Nanobody substitutions against an Hpt domain-containing protein

The target was an Hpt domain-containing protein from a Vulcanimicrobiota bacterium.

Target sequence, possibly one domain of the protein: MQSFDREKALKTFGSADVLREAGAVYLAEAEGMFGQLRQAAETRDFEALREKAHWIKGGMVYLHATPAAETARAIEQAAKDGEESTLDPLVEQLGQQMAALGRALSQEVAR

Starting nanobody, numbered sequentially along the chain: QVQLQESGGGLVQPGGSLRLSCAASGTLVGVGSLGWYRQAPGKERELVASIGFFGNTKYAESVEGRFTISRDNVKNTLYLQMNSLKPEDTAMYYCRDITRDSWGQGTQVTVSS

Folding the sequences together gives this model.
Amino acid sequence: MQSFDREKALKTFGSADVLREAGAVYLAEAEGMFGQLRQAAETRDFEALREKAHWIKGGMVYLHATPAAETARAIEQAAKDGEESTLDPLVEQLGQQMAALGRALSQEVAR
Amino acid sequence: QVQLQESGGGLVQPGGSLRLSCAASGTLVGVGSLGWYRQAPGKERELVASIGFFGNTKYAESVEGRFTISRDNVKNTLYLQMNSLKPEDTAMYYCRDITRDSWGQGTQVTVSS
């Protein structure tokens, strides 16, 4: 139950120093990006919701944070389909997963 | 010190396309915000496009719909696809790691009939 695959992330970024830099950028930007997604979901702005979910998915894939990437993909698909019934639980799940990833990356930055 | 290196510039006719690339010498292109800037003769350097950590992009109005910024995480390379080029796109194009505030040396793009 890991928030991200650290070994794959080290290969992607090339070193622990660059991974720490990526972690610091995530910590600076992730809450704001999630907030934009949550606002799009609350207003049922499906075009914005799809776009924000797509962006978050991309960041999660880059960090090898598969659980959050899968949840973001599901939100992106729900937005494409106009499907409202699963949306609020998925958004809540993504928020929890992004917060857990933030805690794991805080440990990486502190290393 | 990491150095950014642009490539892909050249001479092209109006309506043509070019793809610019930016890579770091011996290291990964930065993980934060990255961007392409340009400077035409007699003008100040201006932002053309930027891409953030999550892949969120921004474009100058003058290039929106014609240029596409992208990042290839496998090759660790930043790209600018430039389509429907116009003479006013003629400039020196610079890659910038916005988060680290570092610049490449530039690659010339000339759009002329």
């Amino acid at each position: 139950m890991q928030s991200f695959d650290r070994e794959k992330a080290l290969k992607t970024f090339g070193s622990a120093d660059v991974l720490r830099e990526a972690g610091a950028v995530y910590l600076a930007e992730a809450e704001g990006m999630f907030g934009q997604l949550r606002q799009a979901a609350e207003t049922r702005d499906f075009e914005a919701l799809r776009e924000k979910a797509h962006w978050i998915k991309g960041g999660m894939v880059y960090l090898h944070a598969t659980p959050a990437a899968e949840t973001a993909r599901a939100i992106e698909q729900a937005a494409k389909d106009g499907e409202e019934s699963t949306l609020d639980p998925l958004v809540e799940q993504l928020g929890q997963q992004m917060a857990a990833l933030g805690r794991a990356l805080s440990q990486e930055v502190a290393r | 010190q990491v150095q950014l290196q642009e490539s892909g510039g050249g001479l092209v006719q109006p309506g043509g396309s070019l793809r610019l690339s930016c890579a770091a010498s011996g290291t990964l292109v930065g993980v934060g915000s990255l961007g392409w800037y340009r400077q035409a003769p007699g003008k100040e350097r201006e932002l053309v496009a930027s891409i953030g950590f999550f892949g969120n992009t921004k474009y100058a109005e003058s290039v929106e719909g014609r240029f596409t910024i992208s990042r290839d995480n496998v090759k660790n390379t930043l790209y600018l696809q430039m389509n429907s080029l116009k003479p006013e796109d003629t400039a020196m194009y610079y890659c910038r790691d916005i988060t680290r505030d570092s610049w490449g040396q530039g690659t010339q793009v000339t759009v002329s009939s």

All structures and binding outcomes here were computed, and none was measured by experiment.

Trial 1. F54I+G55E altered the binder's CDR2 loop. Phe54 had nestled among target residues Tyr26, Glu29, Ala30, Met33, Trp55, Ile56 and Gly59, while the binder's Gly55 only grazed the target's Trp55. The pair was predicted to diminish binding greatly, and the starting sequence remained the working design. No reliable pose emerged. Isoleucine may have filled the ring's site poorly, or the new carboxylate may have been repelled by the target's Glu29.

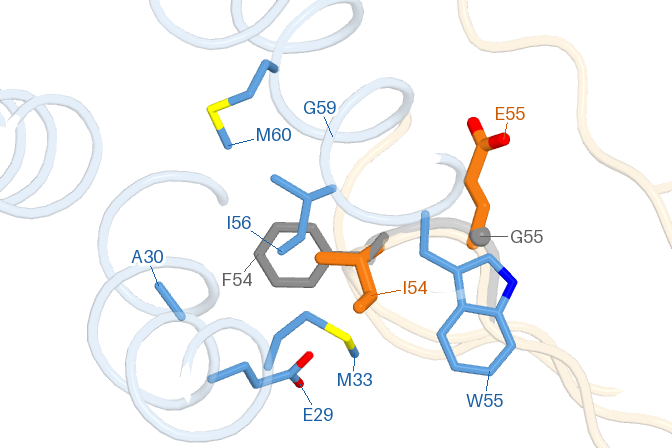
F54I+G55E overlaid on the earlier pose near target Glu29, Met33 and Trp55, with old side chains gray, new ones orange and target residues blue. Each close-up shows one of several predicted models, with close polar atoms joined by dashes; some don't hold up in repeat predictions, and the text doesn't count them.

Trial 2. V31Y+F53W enlarged two binder side chains. Val31 in CDR1 had touched target Phe13, Glu21 and Ala22, and Phe53 in CDR2 had rested against target Val25, Tyr62 and Leu63. Together they were predicted to diminish binding and were dropped. Tyr31 added target Val18 and a hydrogen bond to Glu21. Trp53 left target Tyr62 but reached Tyr26 and Gly59, with a backbone hydrogen bond to Glu29. The binder's Phe54 and Asn56 lost the target's Trp55, which met binder Ile51 and Arg71 instead, so the larger rings may have unseated CDR2.

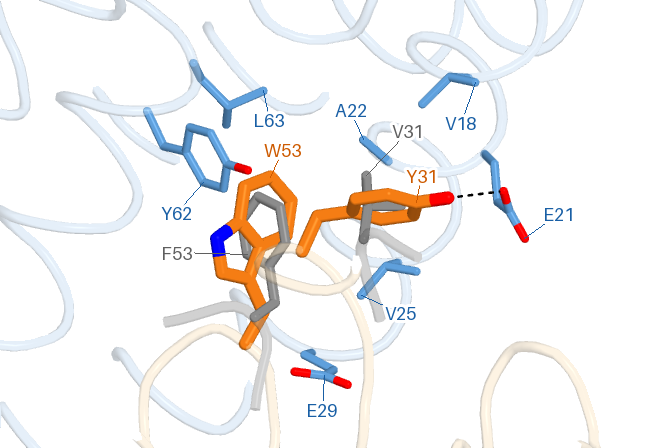
V31Y+F53W beside target Val18, Glu21, Val25, Glu29 and Tyr62.

Trial 3. F53Y+R100Y added a hydroxyl to the binder ring lying on target Val25, Tyr62 and Leu63, and replaced the CDR3 arginine that formed a salt bridge with target Glu21. The model predicted that this would sharply diminish binding, and the pair was discarded. The complex could not be placed with confidence. Losing the charge pair or burying a hydroxyl could each have been costly.

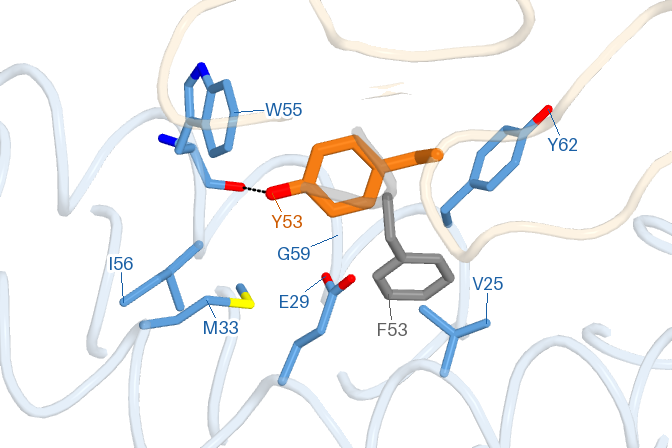
F53Y with target Val25, Glu29, Trp55 and Tyr62.

Trial 4. F54Y put a hydroxyl on the binder ring enclosed by target residues including Tyr26, Met33, Trp55 and Gly59. This single substitution was predicted to diminish binding, leaving the working design unchanged. With no dependable pose, the cause was uncertain, but the largely nonpolar site may have offered the hydroxyl neither room nor a partner while the loop sat as it did.

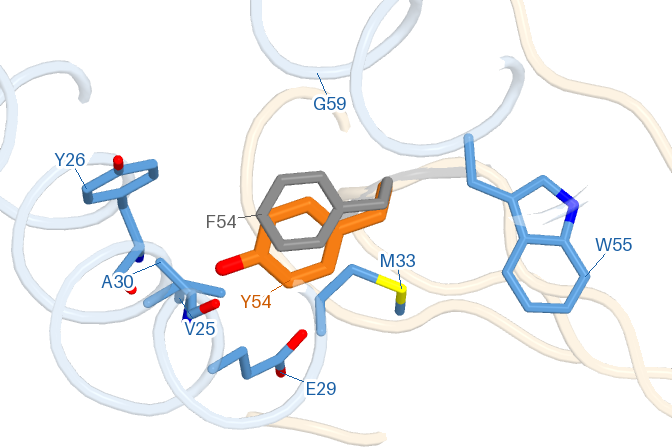
F54Y superimposed on the earlier pose among target Tyr26, Glu29, Met33 and Trp55.

Trial 5. F54Y+N56L combined that tyrosine with a replacement for the binder's Asn56, which had lain against target Met33 and Trp55. The combination was predicted to boost binding and became the working design. The pose shifted. Tyr54 hydrogen-bonded to the backbone of target Ala22 and packed against Val25, Tyr26, Glu29, Gly59 and Leu63, while Leu56 covered target Glu29, Gly32 and Met33. Binder residues 54 to 56 all made backbone hydrogen bonds with target Glu29. The binder's Ile51 gained target Trp55, its Phe53 traded target Val25 and Leu63 for Phe13, and its Arg100 lost the salt bridge. Leucine probably favored a seating in which the tyrosine hydroxyl found a partner, although N56L was never tested alone.

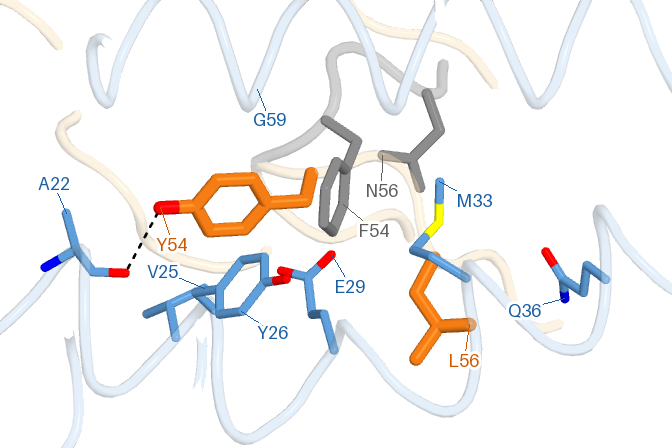
F54Y+N56L with target Ala22, Val25, Tyr26, Glu29 and Met33.

Trial 6. V31P+G55M changed the binder's Val31, then touching target Phe13, Glu21, Ala22 and Val25, and its Gly55, whose backbone bonded to target Glu29. Predicted binding was greatly diminished, and neither substitution was kept. No trustworthy pose was found. Proline restricts the backbone and methionine removes glycine's freedom to turn, so either loop could have been distorted.

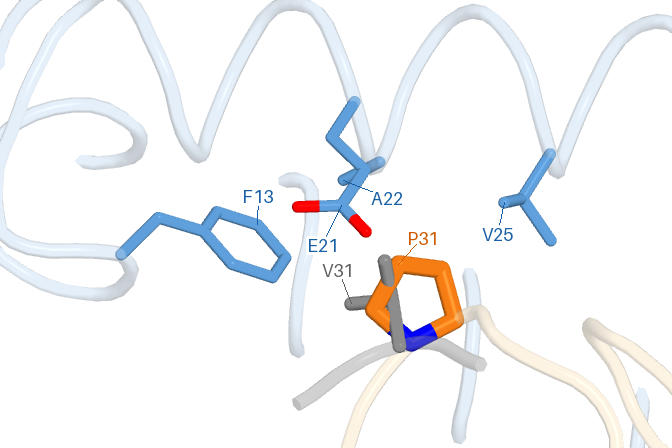
V31P laid onto the earlier pose beside target Phe13, Glu21, Ala22 and Val25.

Trial 7. S33T added a methyl group to a CDR1 residue of the binder that had no consistent contact with the target. It was predicted to boost binding and joined the working design. Thr33 made no lasting contact either, so the interface did not explain the gain. The branched side chain might have steadied the nanobody locally.

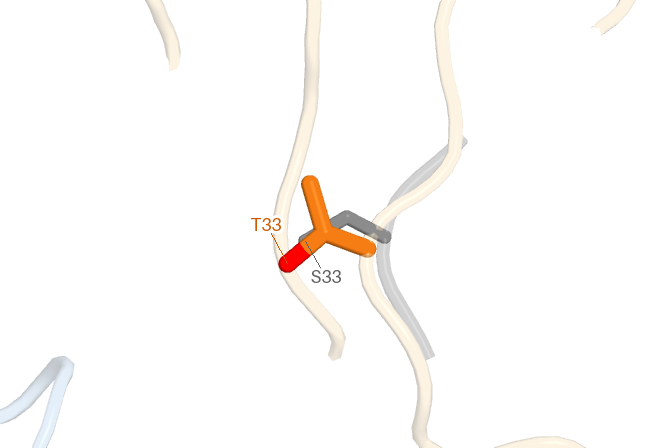
S33T, with no target residue near enough to be drawn.

Trial 8. Y54I+T57S replaced the binder tyrosine that bonded to target Ala22 and packed around Val25 and Tyr26, and trimmed the binder's Thr57, which merely brushed target Gln36 and Lys52. These substitutions were predicted to diminish binding severely and were set aside. The pose became uncertain. Losing the ring and its hydroxyl seemed the likelier cause, though a contribution from serine could not be excluded.

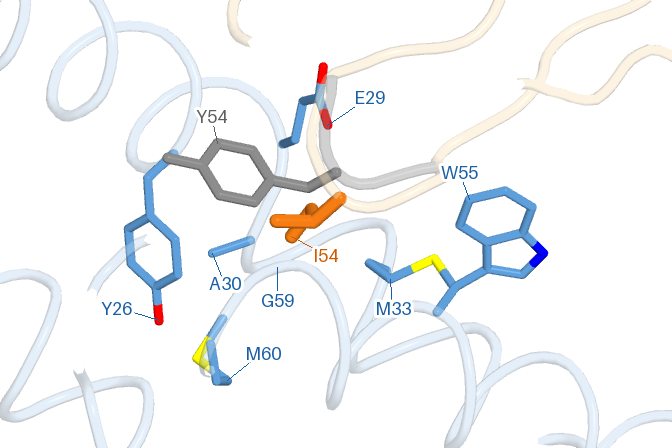
Y54I among target Tyr26, Glu29, Met33, Trp55 and Gly59.

Trial 9. V29L+G55I lengthened the binder's Val29, which lay on target Phe13, and put a branched side chain on the binder's Gly55, a backbone partner of target Glu29. The result was predicted to diminish binding by a wide margin, so the working design stood. No convincing pose was obtained. Isoleucine may have strained the CDR2 turn, or leucine may have crowded the target's Phe13.

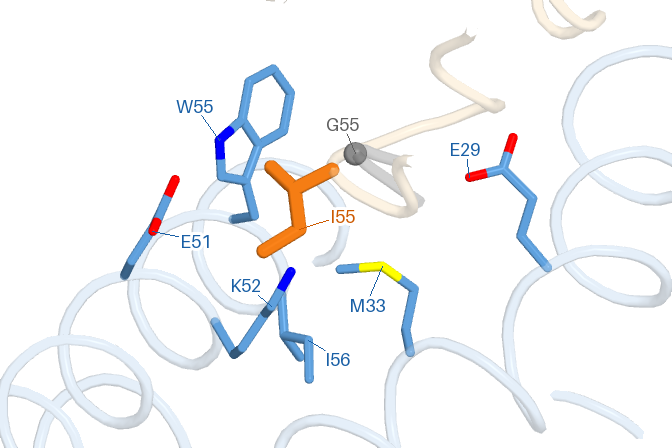
G55I overlaid on the earlier pose near target Glu29, Met33, Lys52 and Trp55.

Trial 10. L28S made a CDR1 side chain small and polar. The binder's Leu28 had touched target Phe13 at the start but had no persistent contact in the working design. The substitution was predicted to diminish binding greatly and was not retained. The model gave no reliable pose, and lost contacts could not account for this. Leucine may have supported the shape of its own loop.

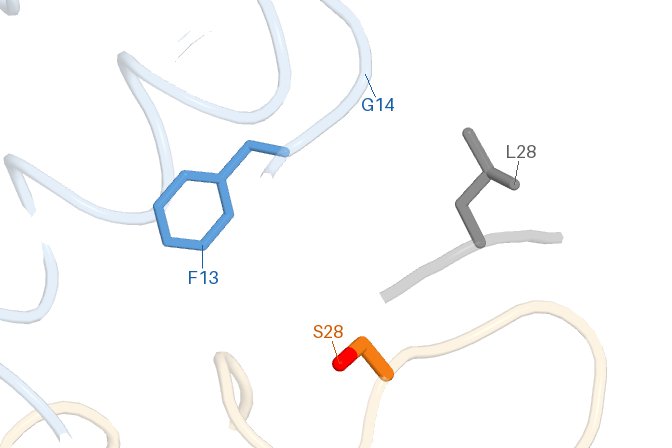
L28S superimposed on the earlier pose near target Phe13 and Gly14.

Trial 11. G30W+T99R introduced large side chains into the binder's CDR1 and CDR3, at two positions without regular target contacts. The pair was predicted to boost binding, and both were carried forward. Trp30 still had no steady partner, and Arg99 only skimmed target Glu21, Ala24 and Val25. Nearby, the binder's Val29 gained target Tyr62 and its Val31 gained target Val18, while its Asp97 came close to the similarly charged target Glu21. Tryptophan may have reshaped CDR1, or arginine may have offset the local negative charge; their effects were not separated.

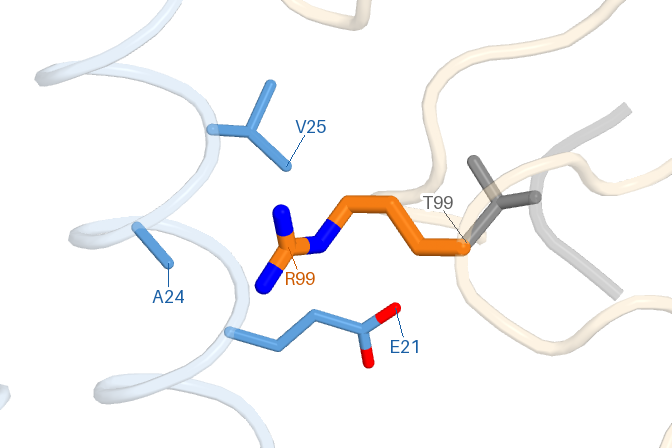
T99R beside target Glu21, Ala24 and Val25.

Trial 12. Y54N exchanged the binder's tyrosine for a small amide. The old residue had hydrogen-bonded to target Ala22 and contacted Val25, Tyr26, Glu29, Gly59 and Leu63. On its own, this substitution was predicted to diminish binding steeply, and tyrosine stayed. No confident placement remained. Asparagine can form hydrogen bonds, but it probably lacked both the reach and the broad nonpolar face that this site required.

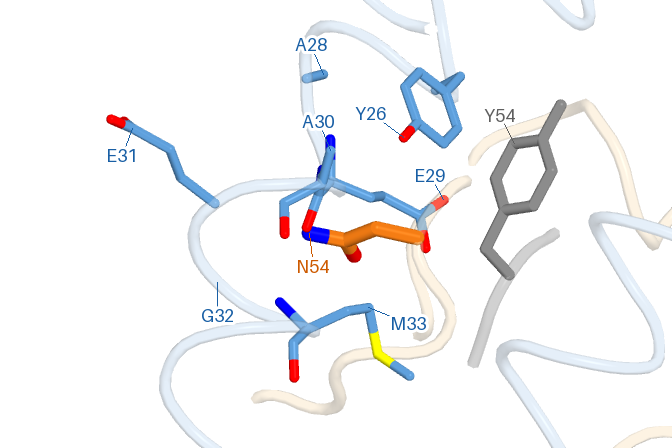
Y54N laid onto the earlier pose near target Tyr26, Glu29, Ala30 and Met33.

Trial 13. G52K+F53M altered the binder's Gly52, in glancing contact with target Glu29, and its Phe53, which packed against target Phe13 and Tyr62 and made a backbone hydrogen bond to Glu29. Binding was predicted to be much diminished, and the working design was left as it was. The pose was unresolved. Lysine might have lacked room despite the nearby opposite charge, and flexible methionine might have substituted poorly for a ring among aromatic neighbors.

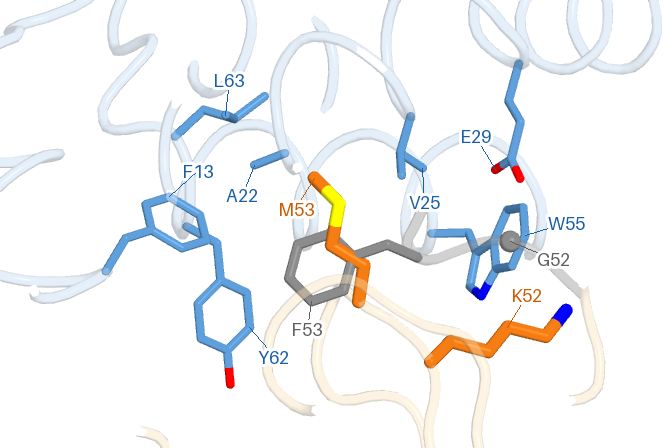
G52K+F53M with target Phe13, Glu29, Trp55 and Tyr62.

Trial 14. V31L+G55V added bulk at the binder's Val31, which sat against target Phe13, Val18, Glu21 and Ala22, and at its Gly55, bonded through the backbone to target Glu29. The two were predicted to diminish binding heavily and were rejected. No dependable pose was available. Valine may have hindered the CDR2 turn, though leucine could also have overfilled the CDR1 site.

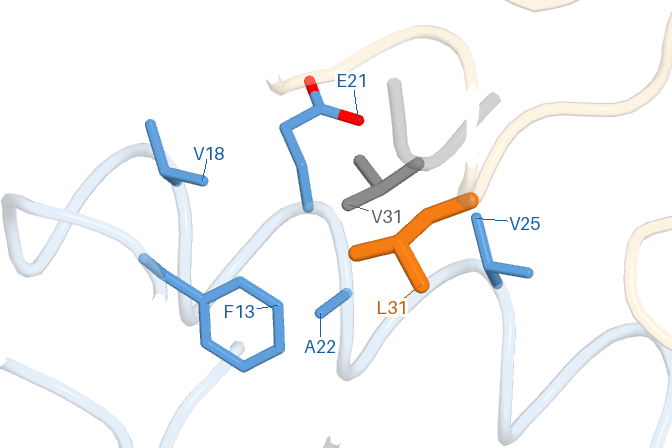
V31L beside target Phe13, Val18, Glu21 and Ala22.

Trial 15. F53P+G55R removed the binder ring that met target Phe13 and Tyr62 and gave position 55 a long, positive side chain. Both old residues had made backbone hydrogen bonds with target Glu29. This variant was predicted to diminish binding drastically and was not adopted. Its placement was unreliable. Proline has no backbone NH to donate, and arginine may have disturbed the turn more than its charge could repay.

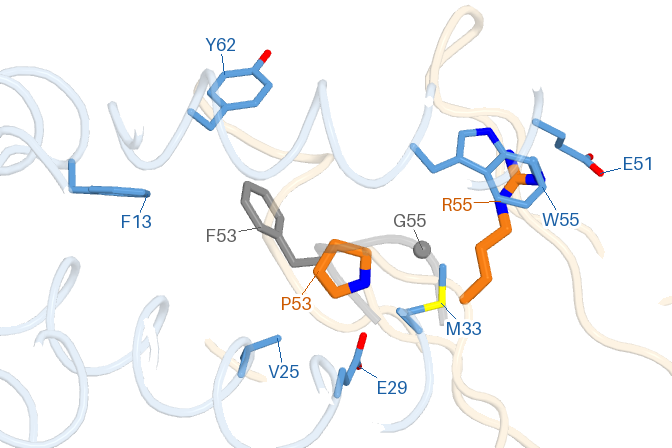
F53P+G55R with target Phe13, Glu29, Trp55 and Tyr62.

Trial 16. Y54L+G55V put aliphatic side chains in place of the binder's Tyr54, anchored between target Ala22 and Leu63, and its Gly55, which shared in the bonding to target Glu29. The pair was predicted to diminish binding greatly, and the working design was retained. No credible pose resulted. Leucine could not supply the hydroxyl's hydrogen bond, and valine may again have constrained the turn.

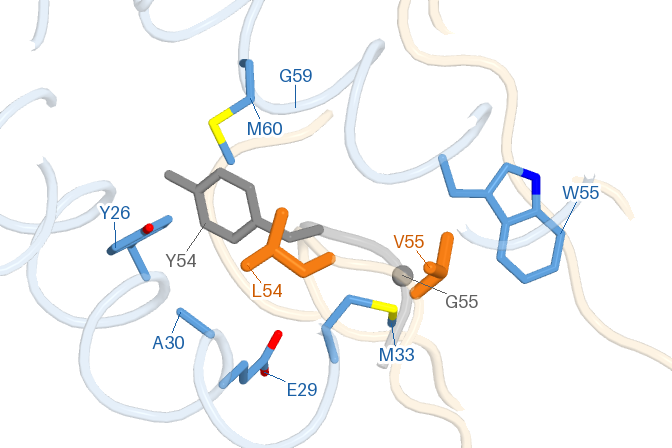
Y54L+G55V among target Tyr26, Glu29, Met33, Trp55 and Gly59.

The best design overall was that of trial 11, carrying G30W+S33T+F54Y+N56L+T99R. Its interface was modelled with confidence, and the substitutions together were predicted to boost binding greatly over the start.

Final sequence: QVQLQESGGGLVQPGGSLRLSCAASGTLVWVGTLGWYRQAPGKERELVASIGFYGLTKYAESVEGRFTISRDNVKNTLYLQMNSLKPEDTAMYYCRDIRRDSWGQGTQVTVSS

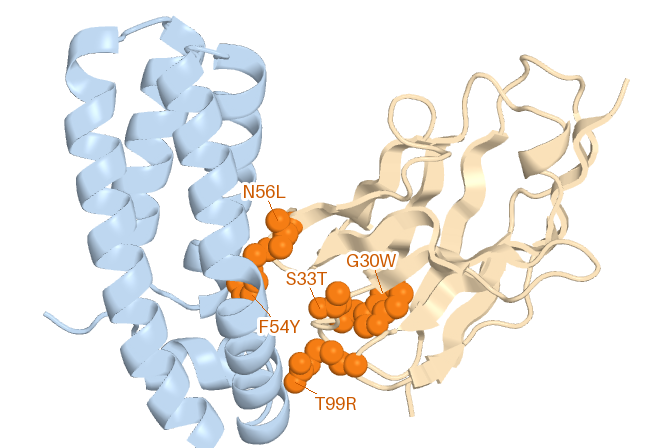
The whole final complex, with the target pale blue, the binder pale orange and the side chains that differ from the start as orange spheres.

Against this largely helical surface, the predictions favored an interface centered on CDR2, with the backbone of binder residues 53 to 56 hydrogen-bonded to target Glu29. Tyrosine was preferred at binder position 54, packing around target Val25, Tyr26 and Leu63 and bonding to Ala22, but only with Leu56 beside it on target Gly32 and Met33. The binder's Phe53 supplied an aromatic face to target Phe13 and Tyr62.

Around that center, compact nonpolar side chains suited CDR1, with binder Val29 on target Phe13 and Tyr62 and binder Val31 on target Phe13, Val18, Glu21 and Ala22. The binder's Ile51 and framework Arg71 covered target Trp55, and its Asn73 met target Tyr62. Positive charge appeared to suit target Glu21, which formed a salt bridge with binder Arg100 again in the final model. The predictions also favored Leu28, Thr33 and the pairing of Trp30 with Arg99 in the binder, despite little or no direct contact.

The predictions argued against non-aromatic residues at binder position 54 and serine at 28. They also disfavored every variant that replaced the binder's Val31, Phe53 or Gly55, though those substitutions always came in pairs, leaving the cost of each one uncertain.